# Mutating a minibinder against protein phosphatase methylesterase 1

The target is protein phosphatase methylesterase 1 from Neoptera: MSHIGKFGLLGGNFKKPPQRKTRLNRSYEELSPISWRNYFEHKRVVDLDGNKFTTYSLGNVESVLIVLLHGGGFNALTWSLFAKHLVKQCECQVLAIDLRGHGNSFTIDDTDLSMATFTNDVISLLRKLYPDKMPSIVLMGHSLGGAIAVNVASMAESDLPIIGLVVIDVVEGSAMESLASMQSFLRSRPKSFKSLKDAISWGMGNGHIKNEESARVSIPGQIKNVTTGKLGTDEIEDPLINTQELTEPIDQTQYSSIDSIKEDEEEFGPSSFSIEKPLGNYTWRIDLCKTEKHWPGWFQGLSKKFLSIHAQKLLLLANIDRMDKDLTVGQMQGKFEMQVLARVGHAVQEDDPDKVASILSNFLVRNKFTNPTSEFVRILPGC

The starting binder has 63 residues: SVLDELKAMGLSEEEFQFAEEILDFLLANGLFVDDDEDDEGRITRKEFIEYIRRFRDYWRRQQ

The site centres on a target helix bearing Lys325, Val329, Gln331, Met332 and Gln333. The binder meets it with Ile22, Phe25 and Leu26 from helix 2, Leu31 and Ile43 from the following loop, and Tyr51 and Arg54 from helix 3. Further along helix 3, Phe55, Tyr58 and Arg61 reach the target's C-terminal tail.

All structures and outcomes here are predicted, and none comes from measurement. Each variant is compared with the parent sequence, the best design so far. Residues belong to the binder unless marked as the target's.

## Leucine in place of Phe25, tryptophan in place of Ile43

Which way do Leu25 and Trp43 shift affinity? Downward; predicted affinity drops sharply.

Phe25 rests against target Lys325, and Ile43 fits among target Val329, Met332 and Gln333. The variant has no reliable placement on the target. Tryptophan may be too bulky here, though losing the Phe25 ring could also matter.

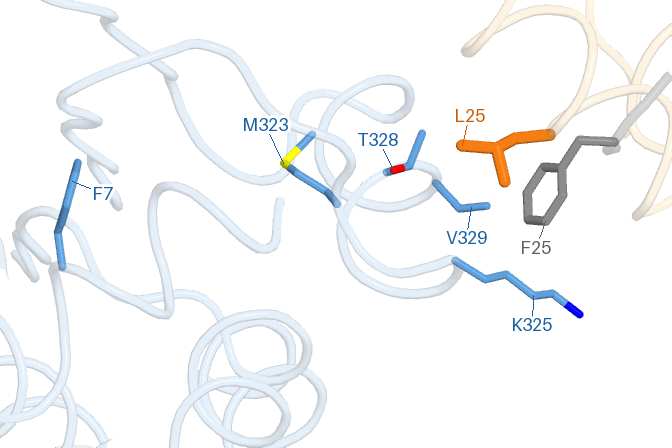
Leucine (orange) in place of Phe25 (gray), with target residues including Lys325, Thr328 and Val329 (blue). These views use one predicted model apiece and draw its polar contacts as dashes; the text counts only contacts that most of the models share.

## Proline in place of Glu21, tyrosine in place of Arg54

Is the variant with Pro21 and Tyr54 affinity-enhancing, affinity-reducing or neutral? Strongly affinity-reducing, by prediction.

Glu21 only grazes target Lys6, while Arg54 hydrogen-bonds to the backbone of target Gln331. No dependable complex emerges for the variant. Proline may disrupt helix 2, and tyrosine may be unable to reproduce arginine's bond.

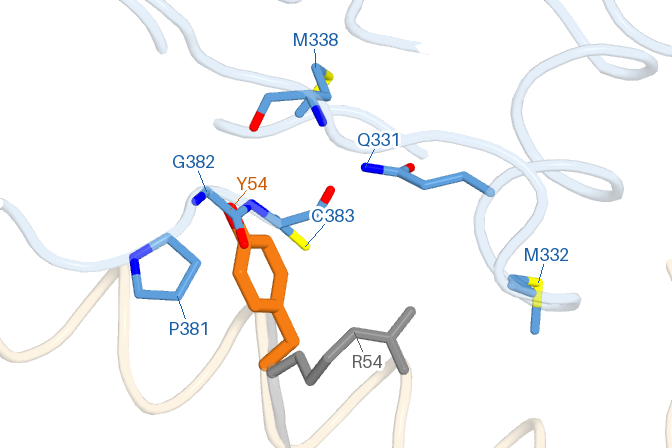
Tyrosine in place of Arg54, overlaid on the parent's pose, with target Gln331, Met332 and Cys383.

## Glutamine in place of Glu20 and Glu47, isoleucine in place of Gly41

Is the variant with Gln20, Ile41 and Gln47 worse at binding than the parent sequence? No, it is predicted to be better, and all three mutations carry forward.

The contacts do not explain why. Position 20 makes no lasting contact, loop position 41 still brushes target Gln333, and position 47 shifts a light touch from target Met332 to Gln333. Removing two negative charges or stiffening the loop might help.

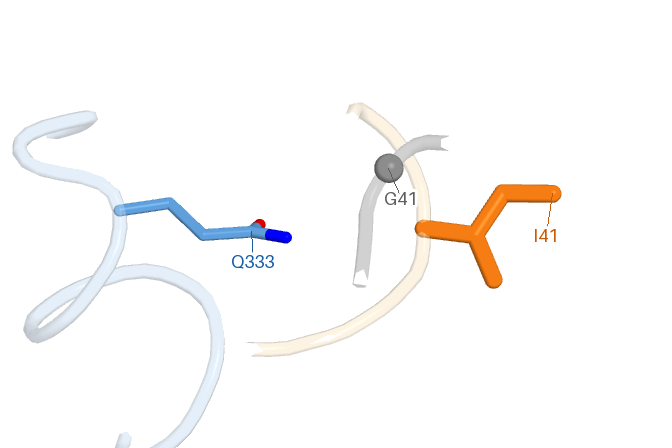
Isoleucine in place of Gly41, with target Gln333.

## Glutamine in place of Ile22, tryptophan in place of Phe25

In which direction do Gln22 and Trp25 move affinity? Neither; predicted affinity is about the same, so the parent sequence stays.

Position 22 keeps target Met332 but loses target Phe7. Position 25 keeps target Lys325 and trades target Ile4 and Phe7 for Thr328. Gln47 settles against target Gln333, while Tyr51 loses target Gln331 and Phe55 loses target Cys383. Gains and losses may cancel.

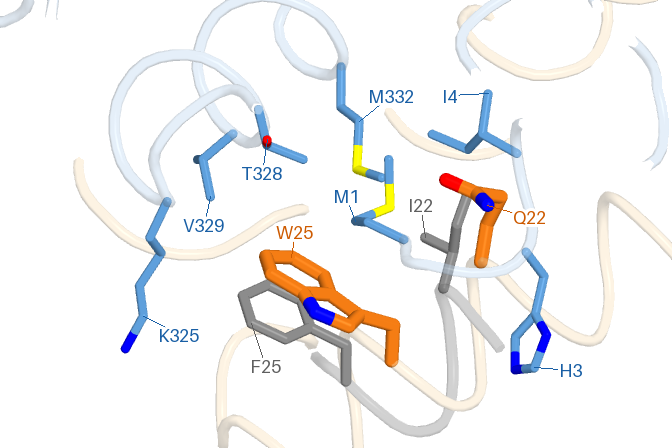
Tryptophan in place of Phe25 and glutamine in place of Ile22, with target Lys325, Thr328 and Met332.

## Tryptophan in place of Glu21 and Phe55

Do Trp21 and Trp55 enhance affinity, reduce it or leave it alone? They reduce predicted affinity and are discarded.

Trp21 lies against target His3, Ile4 and Lys6, where glutamate made only glancing contact. However, Trp55 scarcely reaches target Cys383, which Phe55 pressed against, and Tyr58 loses a hydrogen bond to target Gln339. The losses along helix 3 may outweigh the new packing.

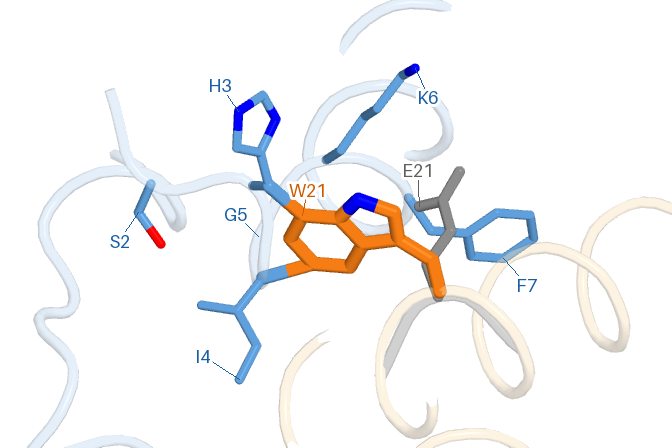
Tryptophan in place of Glu21, with target His3, Ile4 and Lys6.

## Valine in place of Phe18, histidine in place of Tyr51, leucine in place of Phe55

Does the variant with Val18, His51 and Leu55 bind worse than the parent sequence? Yes, its modelled binding is far worse.

In the parent, Phe18 of helix 2 contacts target Phe7 and Leu10. Tyr51 lies across target Gln331 and Met332, hydrogen-bonding to the former, and Phe55 meets target Cys383. The variant has no convincing pose. Shrinking three aromatic side chains probably removes too much packing surface, though none can be singled out.

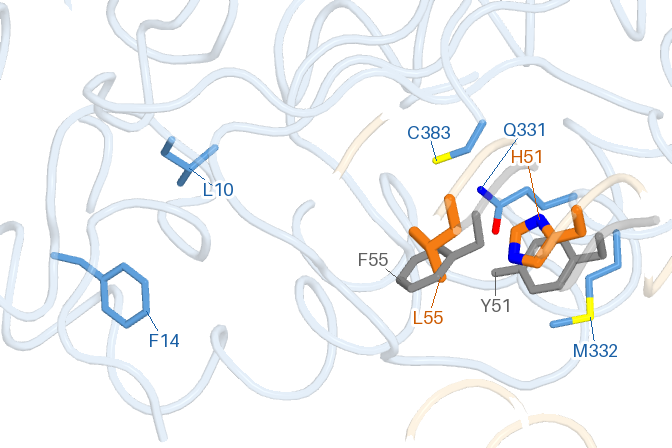
Histidine in place of Tyr51 and leucine in place of Phe55, with target Gln331, Met332 and Cys383.

## Tryptophan in place of Glu21, threonine in place of Arg54

Where does affinity go with Trp21 and Thr54? Downward; computed affinity falls steeply.

Arg54's light contact with target Gln331 and Cys383 disappears, and the binder shifts. Position 21 moves from the edge of target Lys6 and Phe7 onto target Lys325. New contacts form along the target helix, but Phe18 loses target Phe7 and Ile43 loses target Val329. Trp21 fares less badly alongside Trp55, which suggests, without proving, that Arg54 helps position the binder.

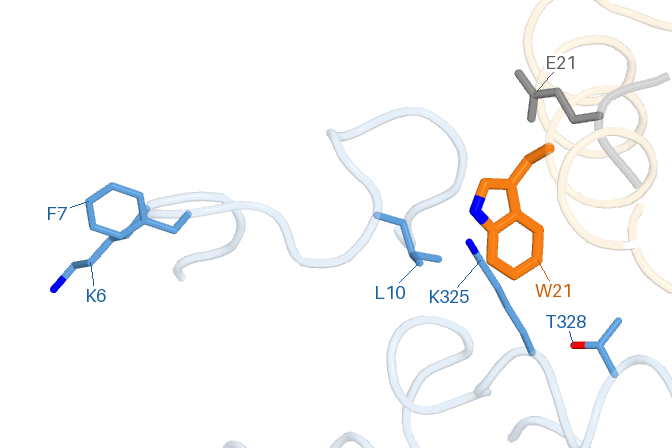
Tryptophan in place of Glu21, with target Lys6, Phe7 and Lys325.

## Leucine in place of Glu14, phenylalanine in place of Leu26

Is the variant with Leu14 and Phe26 affinity-enhancing, affinity-reducing or neutral? Affinity-reducing, by a large predicted margin.

Glu14, in helix 2, merely skims target Asn13, whereas Leu26 sits directly against target Met332. The variant cannot be placed with confidence. A rigid ring may crowd that methionine, although Leu14 could contribute.

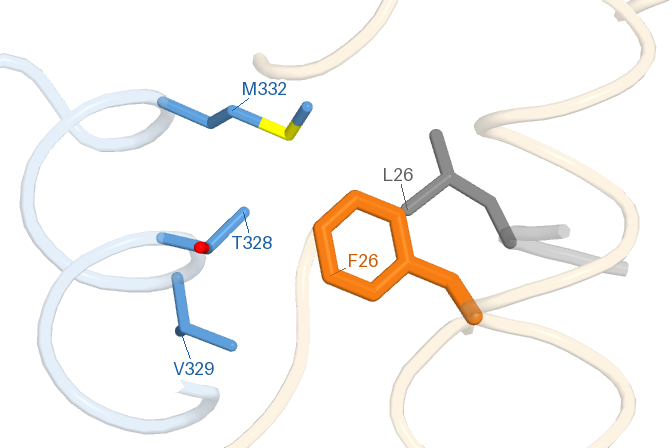
Phenylalanine in place of Leu26, with target Thr328, Val329 and Met332.

## Glutamine in place of Ile22, valine in place of Ile43

Is the variant with Gln22 and Val43 a weaker binder than the parent sequence? No, it is predicted to be stronger, and it becomes the parent sequence.

Both positions keep target Met332 while shedding their other packing. Arg42 gains a backbone hydrogen bond to target Gln333, and Gln47 packs against the same residue. The gain comes despite Tyr51 and Tyr58 losing hydrogen bonds to target Gln331 and Gln339, and Phe55 leaving target Cys383. The smaller valine may let the loop settle closer, but its effect is not isolated.

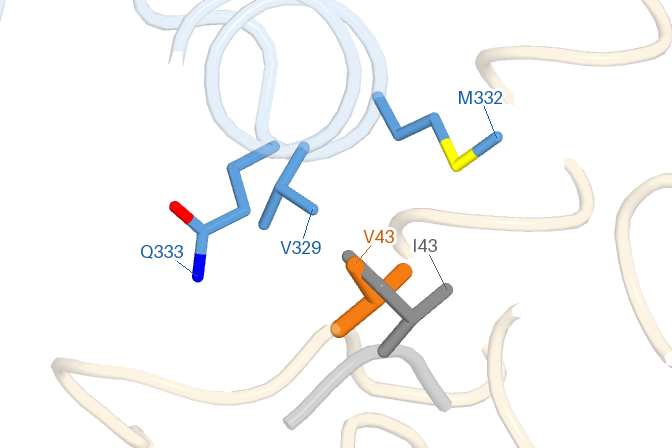
Valine in place of Ile43, with target Val329, Met332 and Gln333.

## Glycine in place of Ile41, phenylalanine in place of Val43 and Tyr51

Which way do Gly41, Phe43 and Phe51 push affinity? Downward; a large drop is predicted.

In the parent, Ile41 brushes target Val329 and Gln333, Val43 contacts target Met332, and Tyr51 covers target Gln331 and Met332. No trustworthy pose remains. Crowding at position 43 would fit the earlier tryptophan result, but a looser loop or the missing tyrosine hydroxyl may also count.

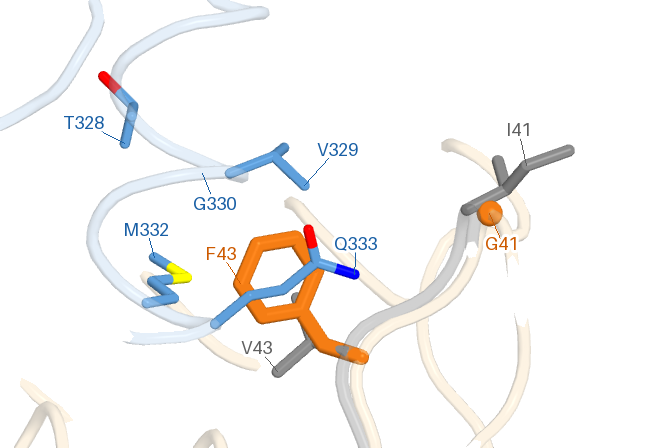
Phenylalanine in place of Val43 and glycine in place of Ile41, overlaid on the parent's pose, with target Val329, Met332 and Gln333.

## Methionine in place of Leu26, asparagine in place of Arg42, isoleucine in place of Trp59

Do Met26, Asn42 and Ile59 enhance affinity, reduce it or make no difference? They greatly reduce predicted affinity.

The contacts offer no explanation. Position 26 still meets target Met332, position 42 keeps its backbone hydrogen bond to target Gln333, and position 59 in helix 3 has no stable contact either way. The cost may lie in the binder's own fold.

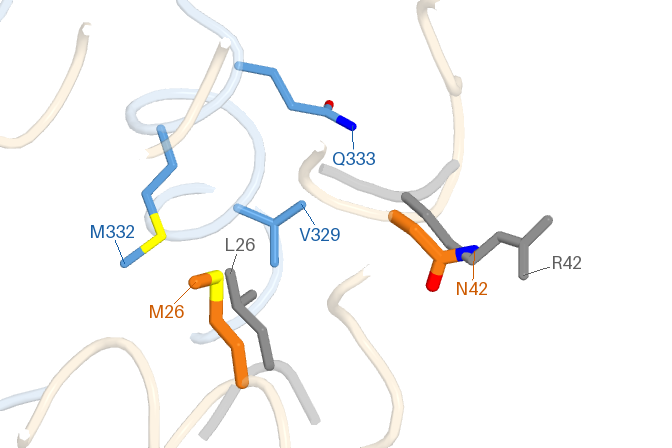
Methionine in place of Leu26 and asparagine in place of Arg42, with target Val329, Met332 and Gln333.

## Tyrosine in place of Phe32, alanine in place of Arg61

Is the variant with Tyr32 and Ala61 worse at binding than the parent sequence? No, its computed binding is better, and both mutations are kept.

Arg61 lies against target Leu380 and hydrogen-bonds to the backbone of target Pro381; alanine retains only a faint touch on the leucine. Loop position 32 has no persistent contact before or after, but neighbouring Leu31 gains packing against target Lys325. A loop adjustment may be responsible, though neither mutation can take sole credit.

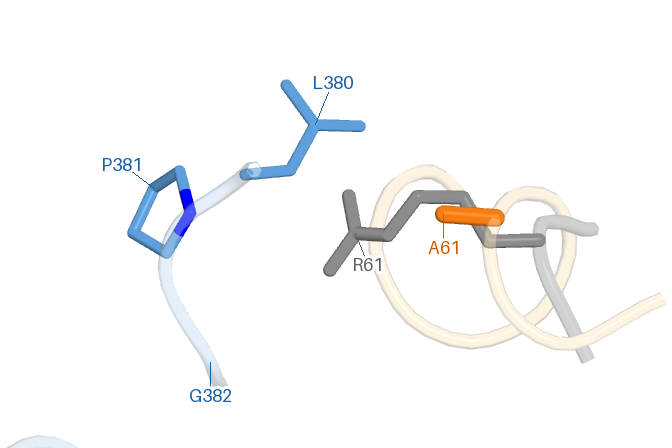
Alanine in place of Arg61, with target Leu380, Pro381 and Gly382.

## Phenylalanine in place of Glu21, tryptophan in place of Val43

In which direction do Phe21 and Trp43 shift affinity? Downward; predicted affinity drops heavily, and the parent sequence stays.

In the parent, Glu21 has no regular target partner, while Val43 nestles against target Val329 and Met332. The variant lacks a credible pose, again suggesting that position 43 has no room for an aromatic ring.

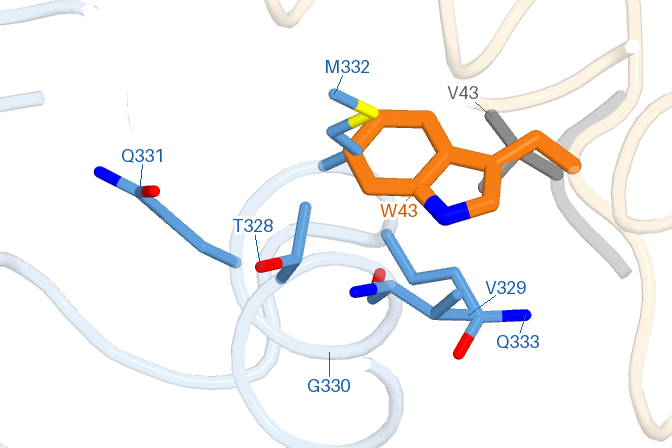
Tryptophan in place of Val43, overlaid on the parent's pose, with target Val329, Met332 and Gln333.

## What this target wants from a binder

The best design carries Gln20, Gln22, Tyr32, Ile41, Val43, Gln47 and Ala61. Its interface is confidently modelled, and its predicted binding is far better than the starting design's.

Its sequence is: SVLDELKAMGLSEEEFQFAQEQLDFLLANGLYVDDDEDDEIRVTRKQFIEYIRRFRDYWRAQQ

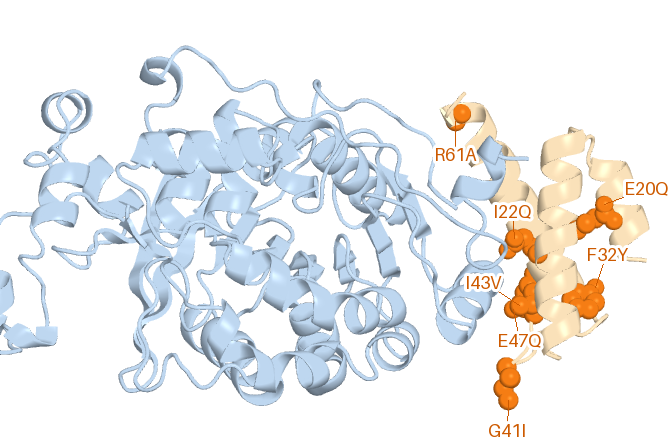
The final complex, with the target pale blue, the binder pale orange and side chains that differ from the start as orange spheres.

The predictions favor surrounding target Met332 with Gln22, Leu26, Tyr51 and a small branched residue at position 43, ideally valine among those tried. Beside this core, target Gln333 takes backbone hydrogen bonds from Asp39 and Arg42 and packing from Gln47. Target Lys325 meets Phe25 and Leu31 and hydrogen-bonds with Asn29.

They also favor keeping the interface aromatics: Phe18 and Phe55 against target Ile4 and Phe7, Trp59 against target Ile4, and Tyr58 against target Gln339 and the tail. Position 54 appears to suit arginine, whose long side chain reaches the backbone of target Gln331.

The predictions disfavor aromatic rings at position 43 most consistently. Variants that replace Leu26 or Arg54, shrink several aromatics or put proline in helix 2 also fare poorly, as do those with an aromatic at position 21. Because every variant combines mutations, these single-position preferences remain inferences.